# Interface mutations in a minibinder against a 2'-5' RNA ligase

The starting design is a 73-residue minibinder modelled against the 2'-5' RNA ligase of Paraburkholderia. All structures and effects on binding are a prediction model's estimates, presumably reasonable but never measured.

Target sequence: MRFDASCKRGGSAHITVLFPFMSAADISPEVIHRAQVALGEAKSFSFSLGGAIGRFMGQRQLPSTLFLLPDPPEPFVALTTAVVRAFPAFRPYGGFHEEVVPRLTVAHGDASDVHTAGLELKQRLRTSPLIQTACKSVTLIENTSGRWEEMHVFSLSSGHSERGLSHAGIGVSTYKEAL

Starting design: MSGEPYAEVIEYGDDTIVVRVVYPNKDDGTARVKTYRYDADEVTDAQLDLILAAFGDAPPEQYEDAIVLAVRV

The two are predicted to dock like this:
Amino acid sequence: MRFDASCKRGGSAHITVLFPFMSAADISPEVIHRAQVALGEAKSFSFSLGGAIGRFMGQRQLPSTLFLLPDPPEPFVALTTAVVRAFPAFRPYGGFHEEVVPRLTVAHGDASDVHTAGLELKQRLRTSPLIQTACKSVTLIENTSGRWEEMHVFSLSSGHSERGLSHAGIGVSTYKEAL
Amino acid sequence: MSGEPYAEVIEYGDDTIVVRVVYPNKDDGTARVKTYRYDADEVTDAQLDLILAAFGDAPPEQYEDAIVLAVRV
Repeated sequence: MRFDASCKRGGSAHITVLFPFMSAADISPEVIHRAQVALGEAKSFSFSLGGAIGRFMGQRQLPSTLFLLPDPPEPFVALTTAVVRAFPAFRPYGGFHEEVVPRLTVAHGDASDVHTAGLELKQRLRTSPLIQTACKSVTLIENTSGRWEEMHVFSLSSGHSERGLSHAGIGVSTYKEAL
Repeated sequence: MSGEPYAEVIEYGDDTIVVRVVYPNKDDGTARVKTYRYDADEVTDAQLDLILAAFGDAPPEQYEDAIVLAVRV
């Protein structure tokens, strides 16, 4: 089994911020604007992949899943929190389970295949540098065709206080003293 | 040596699902264990599907018309 995070279904690798969201028919310009306002206040952040893995182990009647766990996870949880605050009717996974664990699926299938993939993944990670990257946006995606397609991209802020903003009431000012 | 966190379905029947989540402490070989029990009279089948998705079953690909906010990597 080769490592594969949804690429055969037309999607790229993704880390879920919120699922389920509203139906496509309910995605209006007002919804898009509200999501952009909520997400635009979050700062871009750096994270790594490859330092930790996680698993879901289904019994014989459910598939198993292998994940990379992003480090740090807290900024991803903060994105979920921001969206839920803007859209309180849409809770993570329907609201019945309270813990959100940011994760990137890299294998999904039969338990023995995922176990074998996990052994191979651990060997590769022992000998490879961590992937260092940044989160600069959140994407609204849908799979009505059986393939993941983008609907919209919401930019995060640049990761530092907007320097020089006045108190005209139109900008957000954040300062380093918050440490 | 520390292990990886995992969720494991330990019971999957008509009236009960039990999931055990293990969070190893990478520094000392101990683990925090949390067990979640969901009885059929307390959740719907649709809610149960979402609960399993939360533990890492891969259900967004299993739902038609799924709408997701995600970080693309």

The binder's first strand pairs with the target backbone at R55 and M57. Its helix lays residues 50 to 55 against a largely aromatic target surface that includes F19, F56, Y93, F96 and H97. A long loop then leads to its last strand, which hydrogen-bonds with the target strands carrying I15 and I141. Each candidate is compared with the baseline, the best design so far.

## E11->D and Y38->L

Binder E11 only grazes target Q59, and binder Y38 lightly brushes target F96 and H97. The pair is predicted to be severely damaging, and the binder cannot be placed reliably. Such faint contacts do not explain the loss, though both replacements may suit the binder's strands less well.

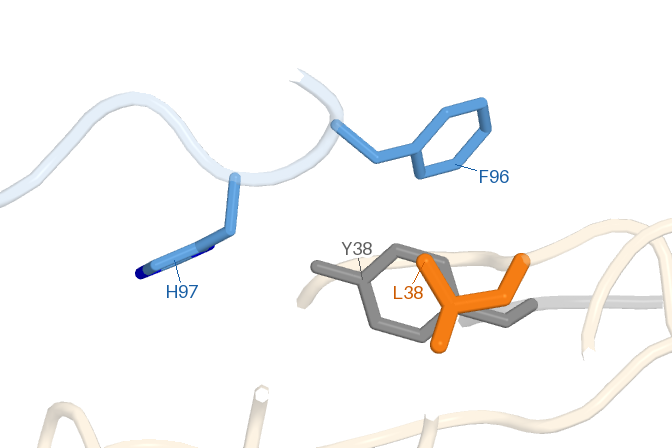
Y38->L is overlaid on the earlier pose beside target F96 and H97, with the old side chain gray, the new one orange and target residues blue. The close-ups each come from a single predicted structure, whose polar contacts are dashed; the text counts only contacts that most of the models share.

## E4->A and F55->D

Binder E4 touches target I53 and forms salt bridges with target R55 and K122, while the helix's F55 rests against target F56 and H97. The prediction is heavy damage, with no dependable binding mode. Lost charge pairing or a carboxylate among aromatic rings could each be responsible.

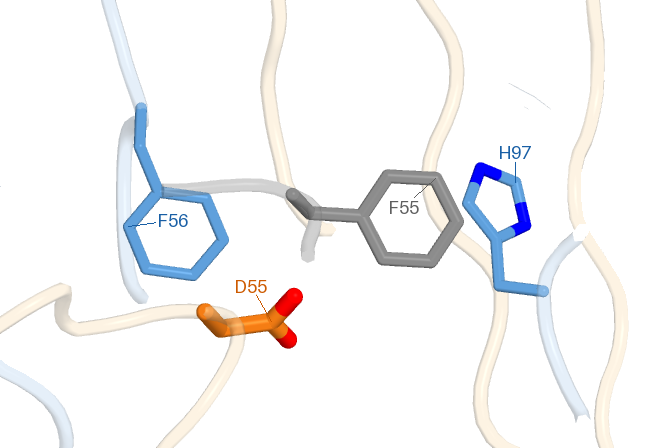
F55->D is overlaid on the earlier pose beside target F56 and H97.

## L50->A and I51->T

In the binder's helix, L50 contacts target F19, P20 and Y93, and I51 meets target F96. These mutations are predicted to be highly damaging. No convincing complex emerges, perhaps because smaller or more polar side chains cover these rings poorly.

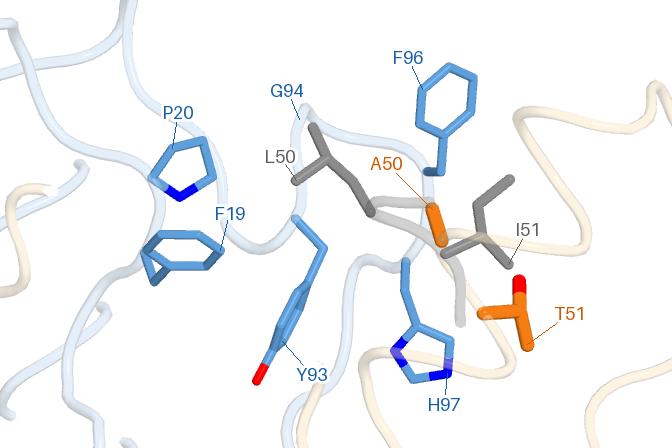
L50->A and I51->T appear with target F19, P20, Y93 and F96.

## E42->R, D57->A and D65->E

Among these binder loop residues, E42 has no stable partner, D57 lies against target F56, and D65 touches target T144. The combination is predicted to be advantageous and becomes the baseline.

Binder R42 remains unengaged, A57 keeps the contact with target F56, and E65 forms a backbone hydrogen bond with target N143. Binder A66 also reaches target F19. Alanine plausibly suits a phenyl ring better than aspartate does, but no single mutation can be credited.

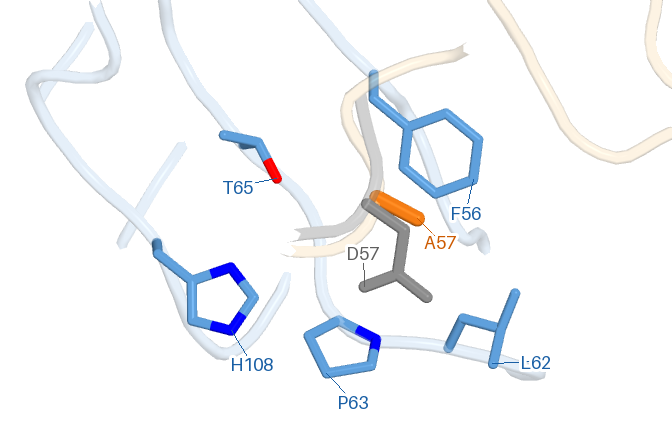
D57->A is shown with target F56, L62, T65 and H108.

## N25->I and V68->M

Binder N25 makes no lasting contact. V68, in the binder's last strand, sits against target F19, I141 and W148 and pairs with the I141 backbone. This candidate is predicted to be damaging.

Methionine keeps those contacts and adds target H14 and T16, but binder Y6 and E8 lose target M57, and binder A66 loses target F19. The longer side chain may disturb the seating elsewhere.

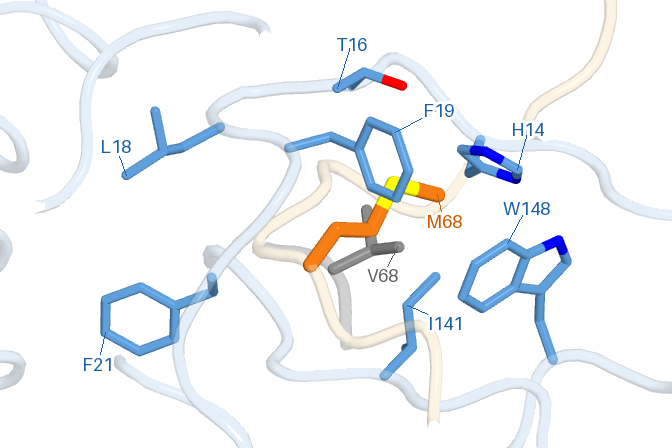
V68->M is shown among target H14, T16, F19, I141 and W148.

## Y12->F, R32->Y and Y36->Q

In the baseline, binder Y12 touches target Q61 and L62, R32 forms a salt bridge with target E99, and Y36 leans on target H97. The predicted effect is damaging.

Binder F12 retains both partners, whereas Y32 and Q36 hold none, and A66 leaves target F19. The lost salt bridge and ring contact seem the likelier causes.

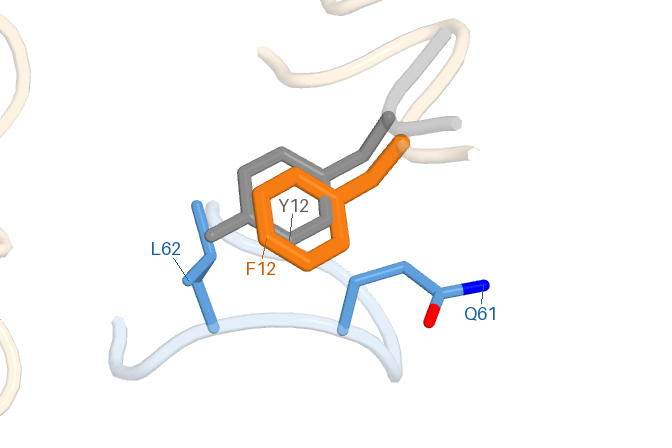
Y12->F appears beside target Q61 and L62.

## F55->M and V71->P

Binder F55 contacts target F56 and H97. Binder V71 pairs with the backbone of target I15 and nestles against target F76 and C135. Mutating both is predicted to be severely damaging, leaving the binder's position uncertain. Proline lacks an amide hydrogen and probably disrupts strand pairing, although losing the ring at binder position 55 may also matter.

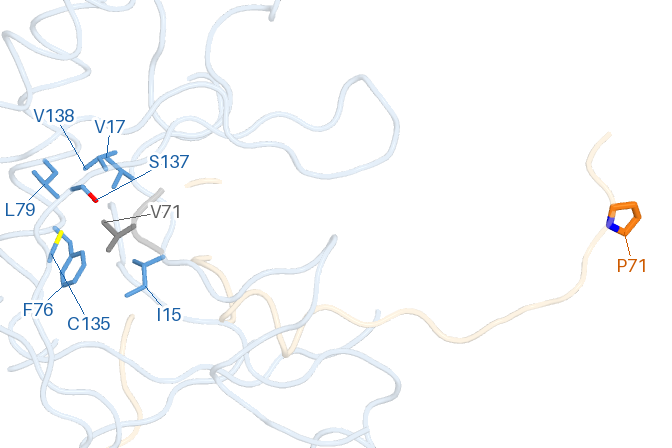
V71->P is overlaid on the earlier pose near target I15, F76 and C135.

## Y6->F and Q47->A

Y6, in the binder's first strand, lies across target R55 and M57, and binder Q47 touches target F96. This candidate is predicted to be strongly damaging.

Binder A47 keeps its partner, but F6 retains only target R55. Binder E8, V9 and Y12 lose target M57, G58 and Q61 respectively, despite gains that include a hydrogen bond to target R60. The first strand may loosen, though the contacts hardly explain so large an effect.

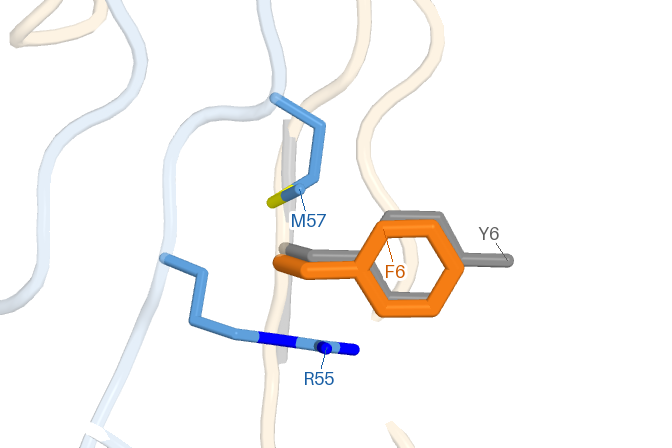
Y6->F is shown with target R55 and M57.

## Q62->N and I67->T

In the binder's long loop, Q62 hydrogen-bonds to target H108. Binder I67 pairs with the backbone of target F21 and touches target F21 through A24, L140 and E142. Together the mutations are predicted to be advantageous, and both join the baseline.

Binder N62 merely skims target N143. Binder T67 keeps the bond to target F21 and adds hydrogen bonds to the backbone of target M22. Binder Y63 and A66 give up bonds to target N143, while E65 now pairs with target A24. Threonine is branched like isoleucine but carries a hydroxyl, which may suit this stretch of backbone, although its contribution is not isolated.

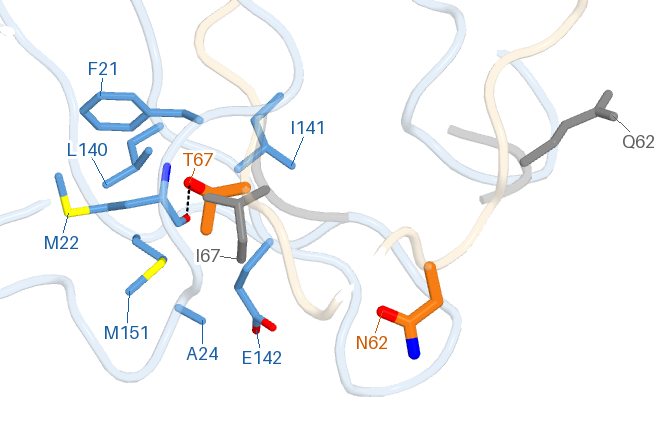
I67->T and Q62->N appear with target F21, M22, A24, L140 and E142.

## F55->A and G56->M

Binder F55 ends the helix against target F56 and H97, and the backbone of binder G56 hydrogen-bonds to target T65. Severe damage is predicted, and no reliable arrangement is found. Alanine probably leaves the aromatic patch uncovered, while methionine may hinder a turn that glycine makes easily.

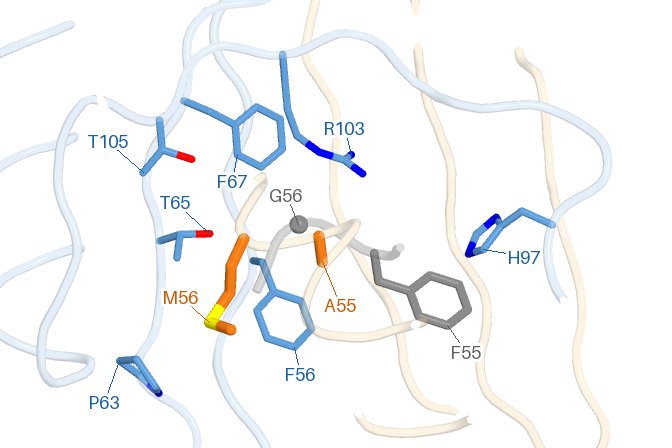
G56->M and F55->A are shown with target F56, T65, H97 and R103.

## F55->I, A57->D and E61->L

Binder F55 and A57 share target F56, with the former also reaching target H97. Binder E61 forms a salt bridge with target R9 and a backbone hydrogen bond to target N143. The set is predicted to be highly damaging.

Binder I55 keeps both partners and bonds to target R103, and D57 turns toward target T16 and R103. Binder L61 loses the salt bridge, and the distant E4 and P5 also shed contacts. Weaker charge pairing may contribute, but the mutations' effects cannot be separated.

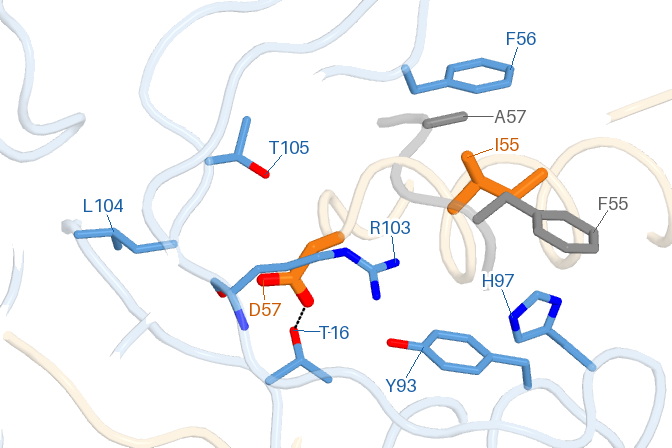
F55->I and A57->D appear with target T16, F56, H97 and R103.

## F55->G, A57->D and V68->M

Binder F55 and A57 both meet target F56, while V68 touches target F19 and W148 and pairs with target I141. This combination is predicted to be very damaging.

The binder shifts: G55 only brushes target R103 and T105, D57 has no stable partner, and P5 and Y6 lose their hold on target R55. Binder M68 again reaches target H14 and T16. Glycine removes the ring and may destabilize the helix end.

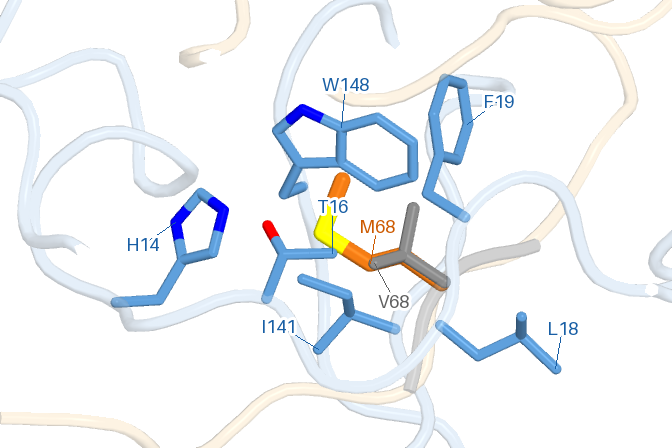
V68->M is drawn with target H14, T16, F19, I141 and W148.

## A57->L and T67->E

Binder A57 touches target F56, and T67 hydrogen-bonds to the backbone of target F21 and M22. The predicted result is strongly damaging.

Binder L57 still meets target F56. Binder E67 bonds to target F21 and A24 but loses target M22 and L140 through E142, and the first strand also loses contacts. Glutamate may be too long for threonine's niche, and leucine's bulk could add strain.

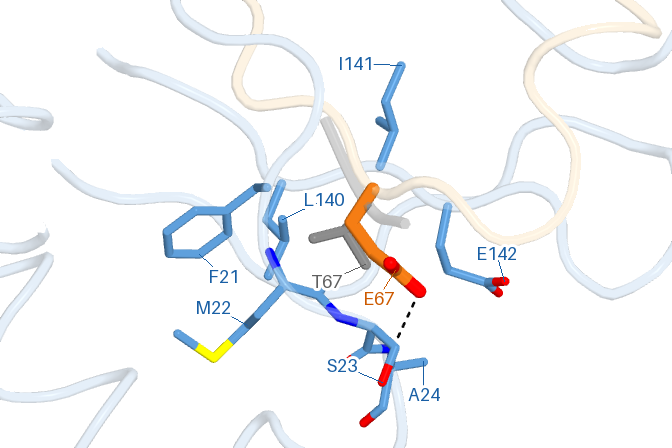
T67->E is shown among target F21, M22, S23, A24 and E142.

## K34->V and G56->N

Binder K34 has no persistent partner, and the G56 backbone bonds to target T65. These mutations are predicted to be severely damaging.

Binder V34 stays unengaged, while N56 keeps the bond and touches target F56, which binder L52 loses. Binder Y6 and E8 lose contacts too. A side chain at position 56 may crowd the helix exit, as methionine may have done.

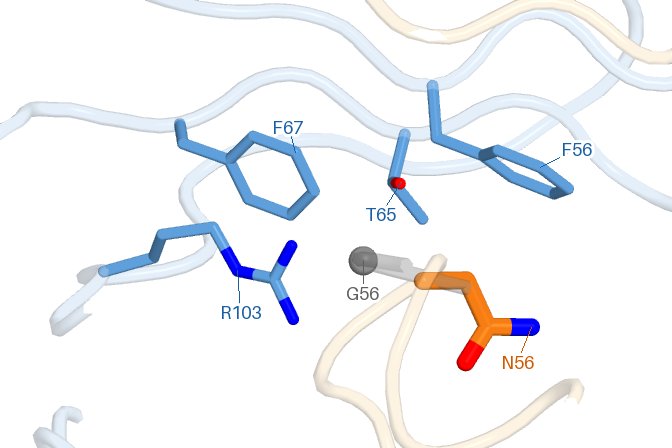
G56->N appears with target F56, T65, F67 and R103.

## P5->S and Y6->P

Binder P5 pairs with the backbone of target R55 and touches target L69, while Y6 covers target R55 and M57. The candidate is predicted to be heavily damaging.

Both new residues only graze target R55, and binder E4 and Y12 lose contacts as well. Moving proline from the loop into the strand probably distorts the pairing edge.

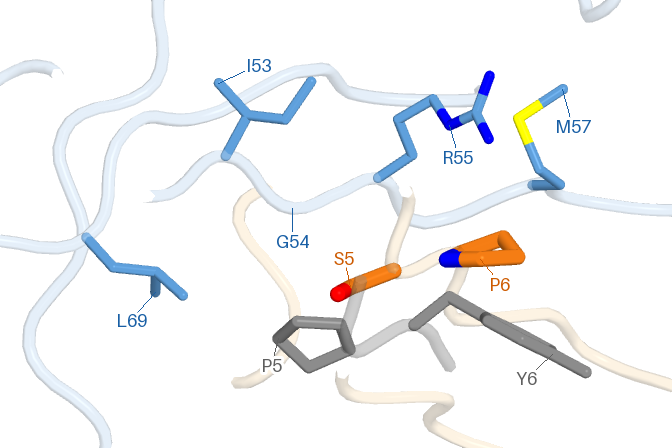
P5->S and Y6->P are shown with target I53, R55, M57 and L69.

## The design carrying E42->R, D57->A, Q62->N, D65->E and I67->T

The best design combines these five loop mutations, which together are predicted to be highly advantageous relative to the start.

Final design: MSGEPYAEVIEYGDDTIVVRVVYPNKDDGTARVKTYRYDADRVTDAQLDLILAAFGAAPPENYEEATVLAVRV

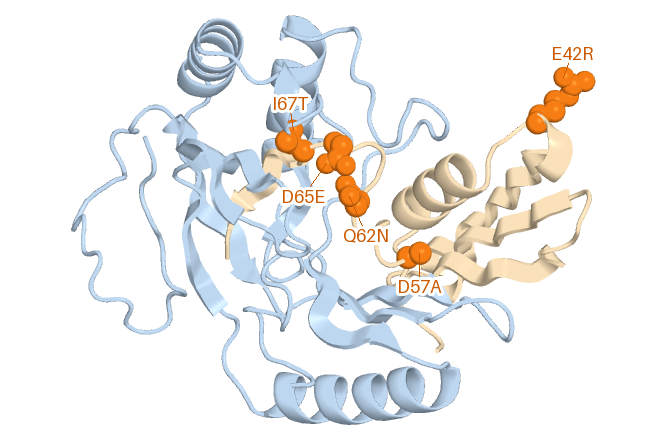
The final complex shows the target in pale blue and the binder in pale orange, with side chains that differ from the start as orange spheres.

Because every candidate combines mutations, preferences at single positions remain inferences. The predictions favor backbone pairing at both ends of the binder. Near the N-terminus, they favor an acidic E4 facing target R55 and K122, followed by P5 and Y6. Near the C-terminus, they favor branched hydrophobic side chains at V68, L69 and V71.

Between these ends, the favored binder covers the target's aromatic surface with bulky nonpolar L50, I51 and F55, supported by Y36. Its long loop has glycine at 56, a small alanine at 57, glutamate at 61 facing target R9, and threonine at 67 bonding to the target backbone.

The predictions argue against proline in the pairing strands, replacing binder F55, adding a side chain at 56, and lengthening 67 or 68. Extra local contacts are not favored when they come with losses along the first strand.